Designing a nanobody against a phage-related DNA binding protein

The surface this nanobody covers is built from two helical stretches and a short piece of loop. It mixes hydrophobic side chains with amides that can give and accept hydrogen bonds, and it belongs to a phage-related DNA binding protein from Lactobacillales, possibly a single domain of it.

Target: MLVNLINEKKNKKITSKQIANLLNTREATISDKLNGKSRFSFDEAITIQKVFFPEYKLEYLFKHDE

Starting nanobody: QVQLQESGGGLVQAGGSLRLSCAASGRTSSLVIMGWFRQAPGKEREFVAAIILIVGKTYDADSVKGRFAISRDNAKNTVYLQMNSLKPEDTAVYYCAAARVLYDRDDPDDYDYWGQGTQVTVSS

Predicted complex (target, then binder):
């Protein structure tokens, strides 16, 4: 589970729909990746960080916690 | 604020090419996405193409895929629409649009700034 990304997404009111639109994919796919059922690619992570979370470090946002 | 100015429209024969330009001025550093929409008479404004300015990721409507290409200049305040293999159904007013926040790139209601439009007419 990407707890830091989930928390910062909530704080900024960025929706899974916005992330899915950015990555040209489904909301269910974003939910699976946030919950740790699958992983974001490096390019996807960079794109999310640069577009929605430019003030945060990539390592912080995509740290995987149980 | 942001002002958008389109140029490059005109009359062209089917199979021809045009390049549209959109220059953004004003407070452009906060823009996240720029794109092109078009509106034919009696139809809703429809998505054509968009680009995420910081990373250069592009999106094309299925109806123009392989024929149109969006790009940006190095300063990221001008976008271009290269239009190849033009068809009569591409006839429309083409609008440049820009937004500070990415919501739905295909939805004209999610764009904050609009140009005045440029007419593209493709004769058979």
């Amino acid at each position: 589970m990407l707890v830091n990304l989930i928390n910062e997404k909530k704080n900024k009111k960025i929706t899974s729909k916005q992330i899915a639109n950015l990555l040209n994919t489904r909301e269910a796919t974003i939910s699976d990746k946030l919950n740790g059922k699958s992983r974001f690619s490096f390019d996807e992570a960079i794109t999310i960080q640069k577009v929605f979370f430019p003030e945060y470090k990539l390592e912080y946002l995509f740290k995987h916690d149980e | 604020q942001v002002q958008l100015q389109e140029s490059g429209g005109g009359l062209v024969q089917a199979g021809g090419s045009l390049r549209l330009s959109c220059a953004a001025s004003g407070r452009t550093s906060s823009l996240v996405i720029m794109g092109w929409f078009r509106q034919a008479p009696g139809k809703e404004r429809e998505f054509v193409a968009a680009i995420i300015l910081i990373v250069g990721k592009t999106y094309d409507a299925d109806s123009v895929k392989g024929r149109f290409a969006i790009s940006r200049d190095n300063a990221k305040n001008t976008v271009y629409l290269q239009m190849n293999s033009l068809k009569p159904e591409d006839t429309a007013v083409y609008y440049c649009a820009a937004a500070r926040v990415l919501y739905d790139r295909d939805d004209p209601d999610d764009y904050d700034y609009w140009g005045q439009g440029t007419q593209v007419t493709v004769s058979s």

Numbering is sequential along each chain, not by an antibody scheme. On the target, one helix supplies Q18, N21 and L22, followed by N24 in a loop, and another helical stretch supplies T47, K50, V51 and F52. The nanobody meets them with its CDR2 and CDR3 loops. All structures and verdicts on binding here are computed predictions, and none has been measured. Each mutant is made from the best design so far, the incumbent, and compared with it. Replacements are always in the binder.

1. What happens with L102→T and D104→S, both in CDR3? The mutant is predicted to bind far worse. In the incumbent, L102 rests against the target's L22 and F52 while its backbone hydrogen-bonds to Q18, and D104 hydrogen-bonds to N21. The mutant has no reliable placement on the target. Shorter side chains may fall short of both partners.

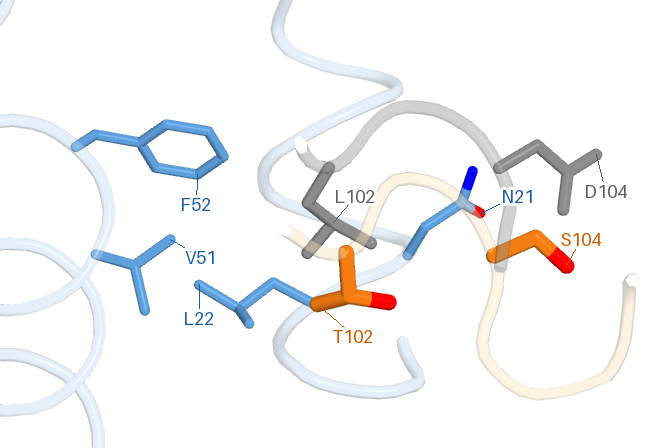
L102→T and D104→S near the target's N21, L22, V51 and F52, with old side chains gray, new ones orange and target residues blue. Each close-up shows one of several predicted models, with close polar atoms joined by dashes; the text follows the consensus of the predictions, so the two can differ.

2. How does Y59→P in CDR2 fare alongside R105→W in CDR3? This is expected to be a much weaker binder. Y59 hydrogen-bonds to the backbone of the target's L22, and R105 bonds with N21 and N24. Proline has no hydroxyl and tryptophan lacks arginine's flexible reach, which may be why no dependable complex emerges.

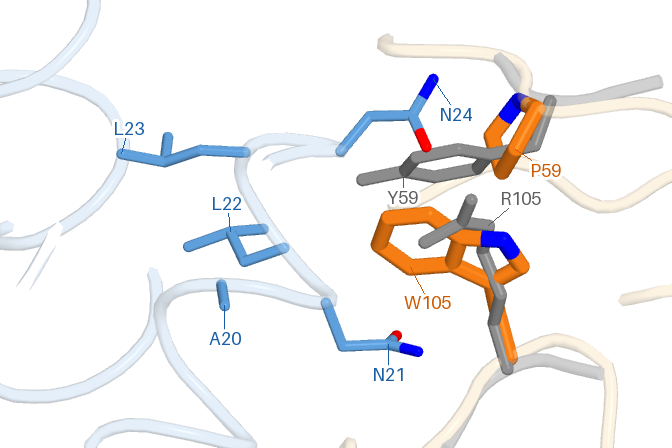
R105→W and Y59→P, laid onto the earlier design's pose, beside target residues A20 through N24.

3. What about I54→W in CDR2 with R105→M? The pair is predicted to be very harmful. I54 lies against the target's K50, whose long carbon stem offers a hydrophobic surface. Tryptophan is far bulkier, and methionine lacks the hydrogen-bond donors of arginine's tip. The binder's position becomes uncertain, and either change could be responsible.

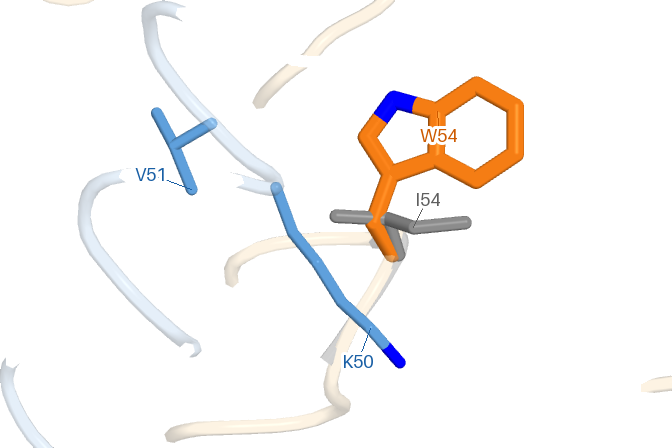
I54→W, laid onto the earlier design's pose, beside the target's K50 and V51.

4. Suppose we combine I52→N in CDR2 with L102→A? Binding is predicted to be far worse. Both original side chains touch the target's L22, and the mutant settles into no trustworthy arrangement. Making one polar and trimming the other to a methyl group plausibly leaves that leucine poorly covered.

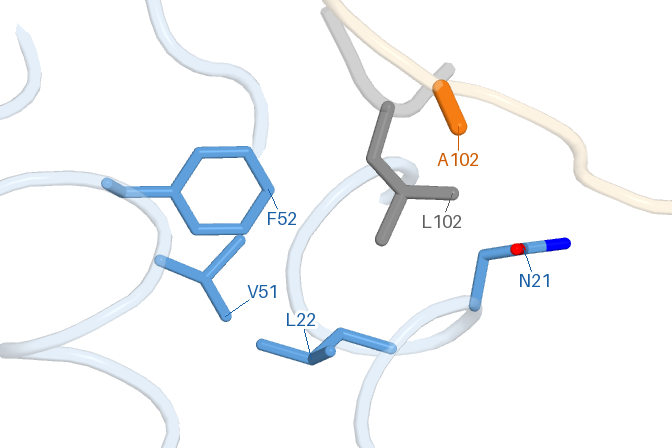
L102→A, laid onto the earlier design's pose, with the target's N21, L22, V51 and F52.

5. What follows from Y103→L and R105→I in CDR3? The mutant is expected to be a far weaker binder. Y103 leans on the target's Q18, and R105 engages N21 and N24. No convincing complex is found, perhaps because two purely hydrocarbon side chains now face a row of amides.

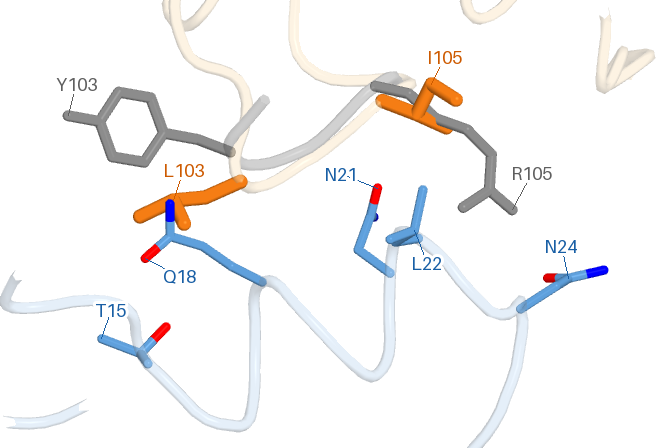
R105→I and Y103→L, laid onto the earlier design's pose, with the target's T15, Q18, N21, L22 and N24.

6. How do L102→F and R105→K compare? This mutant is predicted to bind better and becomes the incumbent. F102 keeps the backbone bond to Q18 and the contact with L22 and F52, and also reaches the target's N21 and V51. K105 gives up some contact with N21 but still bonds to its backbone and to N24. Elsewhere, the binder's V32 in CDR1 meets V51, Y59 settles against L22, and D104 against N21. Fuller coverage of the hydrophobic patch is a likely reason, though the replacements are not tested apart.

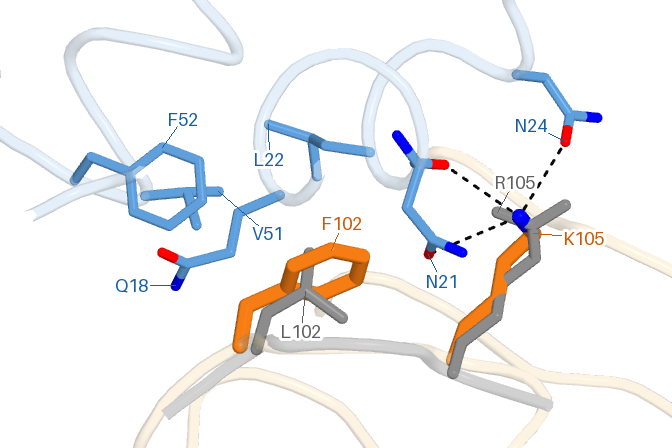
L102→F and R105→K among the target's Q18, N21, L22, N24, V51 and F52.

7. With F102 and K105 carried forward, what do Y59→R and D104→W do? They are predicted to be very harmful. The incumbent's Y59 lies across the target's L22 and N24, and D104 bonds to N21. The mutant cannot be placed with confidence. Arginine may be a poor substitute for the ring, or tryptophan too large for aspartate's place.

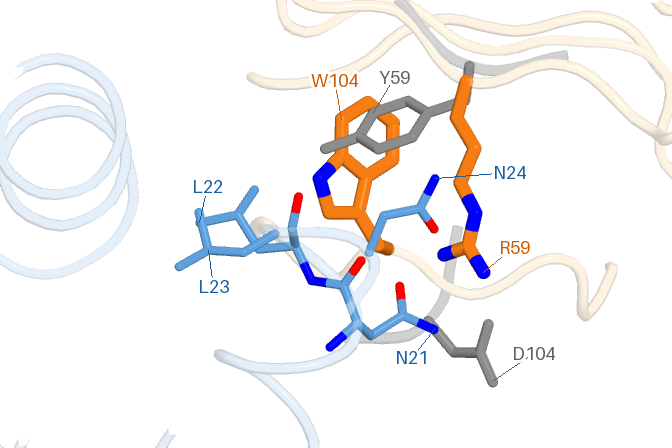
D104→W and Y59→R, laid onto the earlier design's pose, with the target's N21, L22, L23 and N24.

8. What comes of V55→S in CDR2 with Y103→H? The mutant is predicted to bind much worse. V55 sits against the target's T47 and K50, whereas serine only grazes K50. H103 trades tyrosine's packing on Q18 for a hydrogen bond. Water can already satisfy an exposed amide, so that bond may not repay the lost packing.

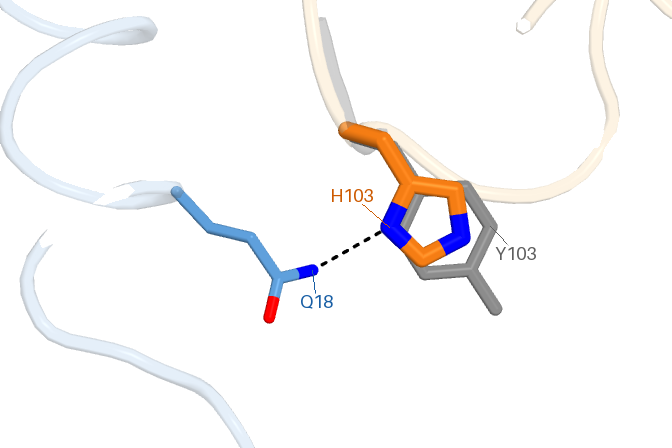
Y103→H beside the target's Q18.

9. And if F102→L is paired with Y103→N? The result is expected to be a much weaker binder. Leucine retains L22 and F52 but loses the target's N21 and V51, and the V32 contact with V51 and the D104 packing on N21 go too. N103, like histidine, bonds to Q18 in place of packing. This fits a preference for large rings at both positions, without separating their shares.

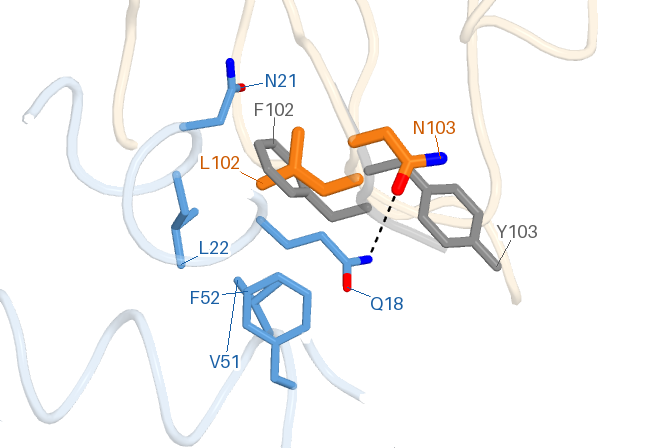
F102→L and Y103→N with the target's Q18, N21, L22, V51 and F52.

10. What is the effect of R100→L and D106→S in CDR3? The pair is predicted to be helpful, making this mutant the incumbent. Position 100 has no lasting contact with the target before or after. D106 merely brushes the target's N21, and serine makes no persistent contact. The contacts do not explain the gain, although removing two charges might alter the loop's preferred shape.

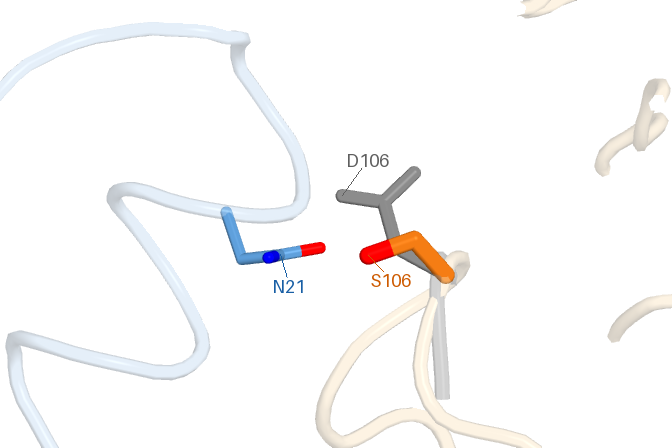
D106→S near the target's N21.

11. Keeping L100 and S106 as well, where do I54→Y and Y59→N lead? The mutant is predicted to bind far worse. Y54 still lies against the target's K50. N59 bonds to N24 but gives up tyrosine's packing and its bond to the L22 backbone. V32 also leaves V51, and K105 loses a bond to N21. The shorter residue at 59 is the more visible suspect.

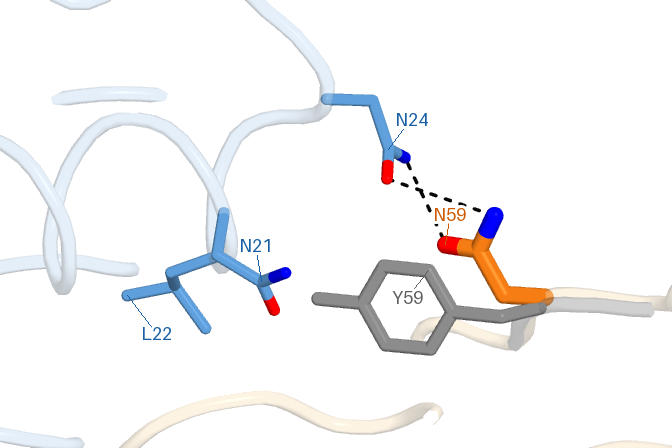
Y59→N beside the target's N21, L22 and N24.

12. What if Y59→R comes with F102→Y? This is expected to be a far weaker binder. Both original rings contact the target's L22, and the mutant has no credible docked position. That also happened in the other mutant carrying R59, which casts suspicion on arginine without clearing the new hydroxyl at 102.

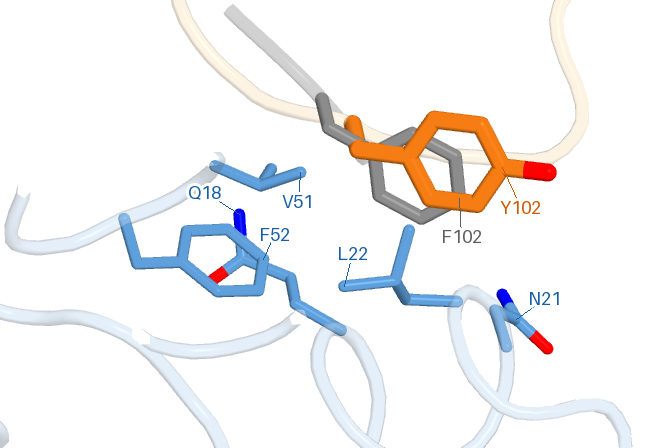
F102→Y with the target's Q18, N21, L22, V51 and F52.

13. How does CDR2 respond to I54→F and Y59→W? These replacements are predicted to be very harmful. F54 loses steady contact with the target's K50. W59 still touches L22, but neither bonds to its backbone nor packs against N24. The binder's I52 gains contact with V51, apparently too little to compensate. A ring alone may not suffice at 59.

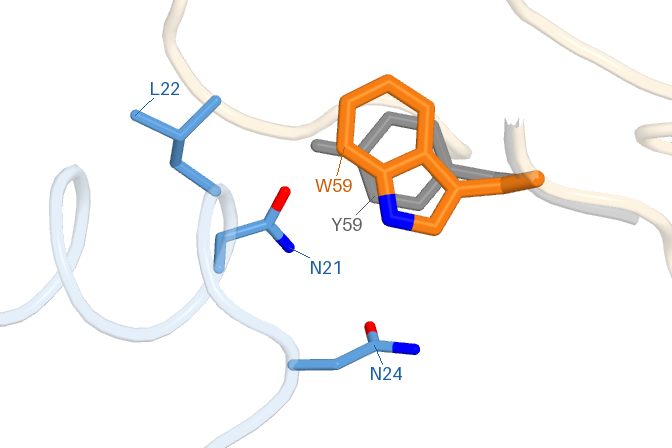
Y59→W beside the target's N21, L22 and N24.

14. What do two arginines, I54→R and Y103→R, bring? The mutant is predicted to bind worse, though by less than the previous one. R54 keeps the packing on the target's K50 and adds a bond to its backbone, while R103 only skims Q18 and N21. Losing tyrosine's broad face may outweigh the new bond, and positive charge near K50 could also cost something.

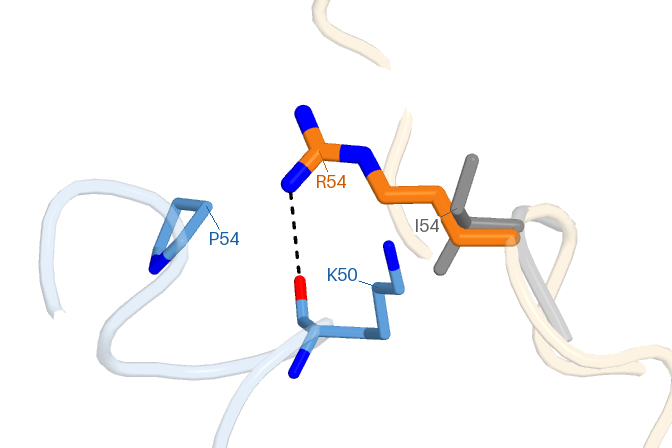
I54→R near the target's K50 and P54.

15. What about two tyrosines, F102→Y and K105→Y? Binding is predicted to be much worse. Y102 keeps phenylalanine's contacts and adds hydrogen bonds to the target's N21 and L22. Y105 still bonds to N24 and packs against N21, but loses some of lysine's bonds to N21. The contacts do not readily explain so large a drop. Burying a hydroxyl or losing the positive charge may be costly.

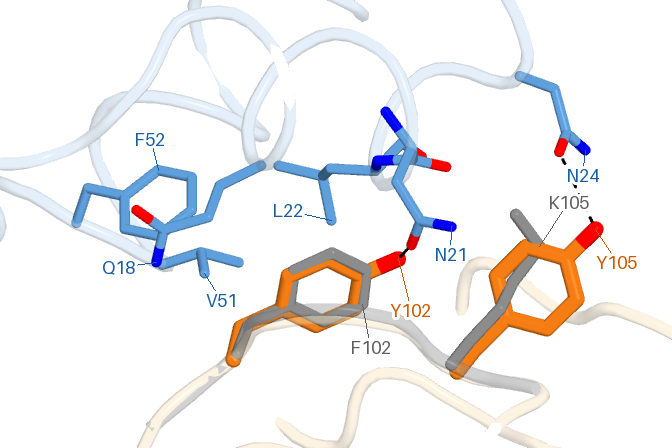
F102→Y and K105→Y among the target's Q18, N21, L22, N24, V51 and F52.

16. How does K105→Y behave with D104→A? The mutant is expected to be a weaker binder. A104 touches the target's N21 without bonding to it, and Y105 keeps only the bond to N24. The binder's K57 gains contact with L23 and the Y103 backbone bonds to N21, but Y59 slips off N24 and F102 off V51. The loss is smaller than when Y105 accompanies Y102, hinting that the hydroxyl at 102 carries its own penalty.

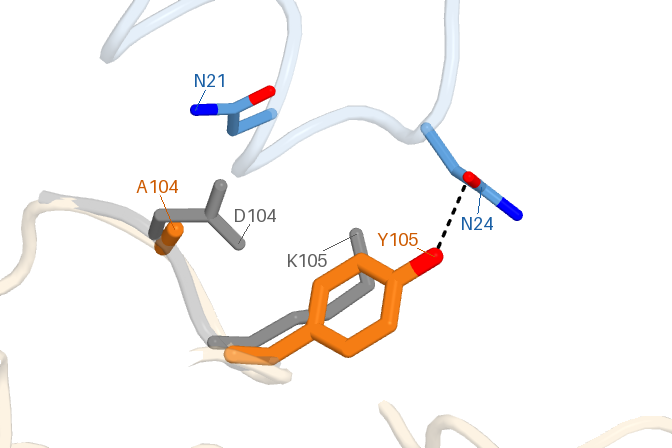
K105→Y and D104→A beside the target's N21 and N24.

17. What results from V32→F in CDR1 and K105→N? The pair is predicted to be very harmful. V32 touches the target's V51, and K105 spans N21 and N24. The mutant finds no reliable fit. Phenylalanine may crowd the interface, and asparagine, though polar, may be too short to stand in for lysine.

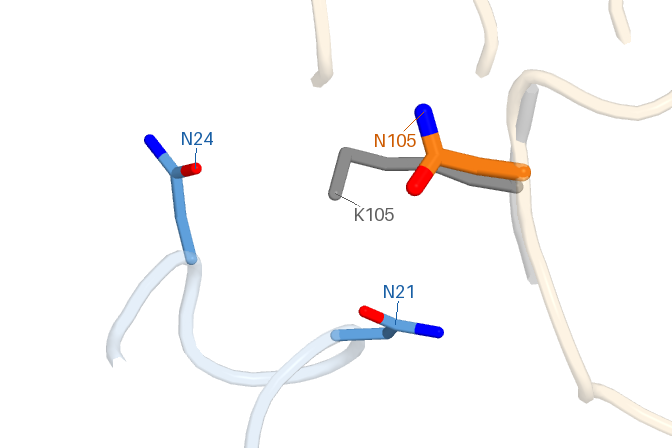
K105→N beside the target's N21 and N24.

The best design overall is mutant 10, carrying R100→L, L102→F, R105→K and D106→S. It is predicted to bind far better than the starting nanobody, and its interface is modelled with confidence.

Final nanobody: QVQLQESGGGLVQAGGSLRLSCAASGRTSSLVIMGWFRQAPGKEREFVAAIILIVGKTYDADSVKGRFAISRDNAKNTVYLQMNSLKPEDTAVYYCAAALVFYDKSDPDDYDYWGQGTQVTVSS

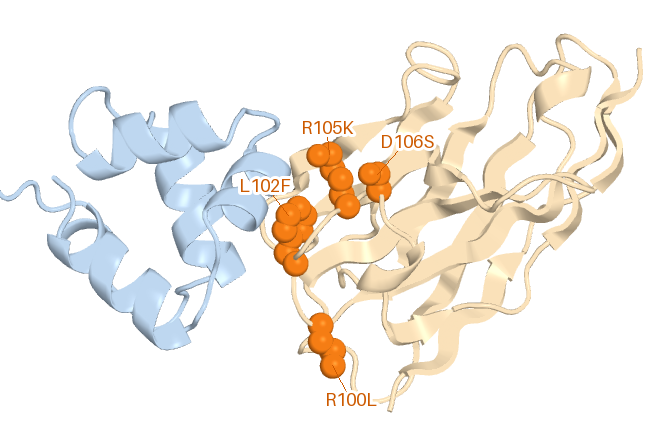
The whole final complex, with the target pale blue, the binder pale orange and side chains that differ from the start as orange spheres.

What, then, does this target want? Every mutant changes two positions, so preferences at any one are inferences. The predictions favor hydrophobic cover over the target's L22, V51 and F52, centered on phenylalanine at binder position 102 and flanked by V32 and I52. They favor keeping the branched hydrocarbons I54 against K50 and V55 against T47 and K50. Tyrosine suits 59, where it both packs and bonds to the L22 backbone, and 103, where it lies on Q18. The target's N21 and N24 appear best served by aspartate at 104 and a long, flexible, positive donor at 105, lysine in the best design. Leucine at 100 and serine at 106 are favored together, for reasons the contacts leave open.

The predictions argue against small or hydroxyl-bearing residues at 102, aromatic rings at 54, uncharged residues at 105, and replacing either interface tyrosine. Above all, they discourage trading packing for a new hydrogen bond, since the mutants that make that exchange are expected to be weaker binders.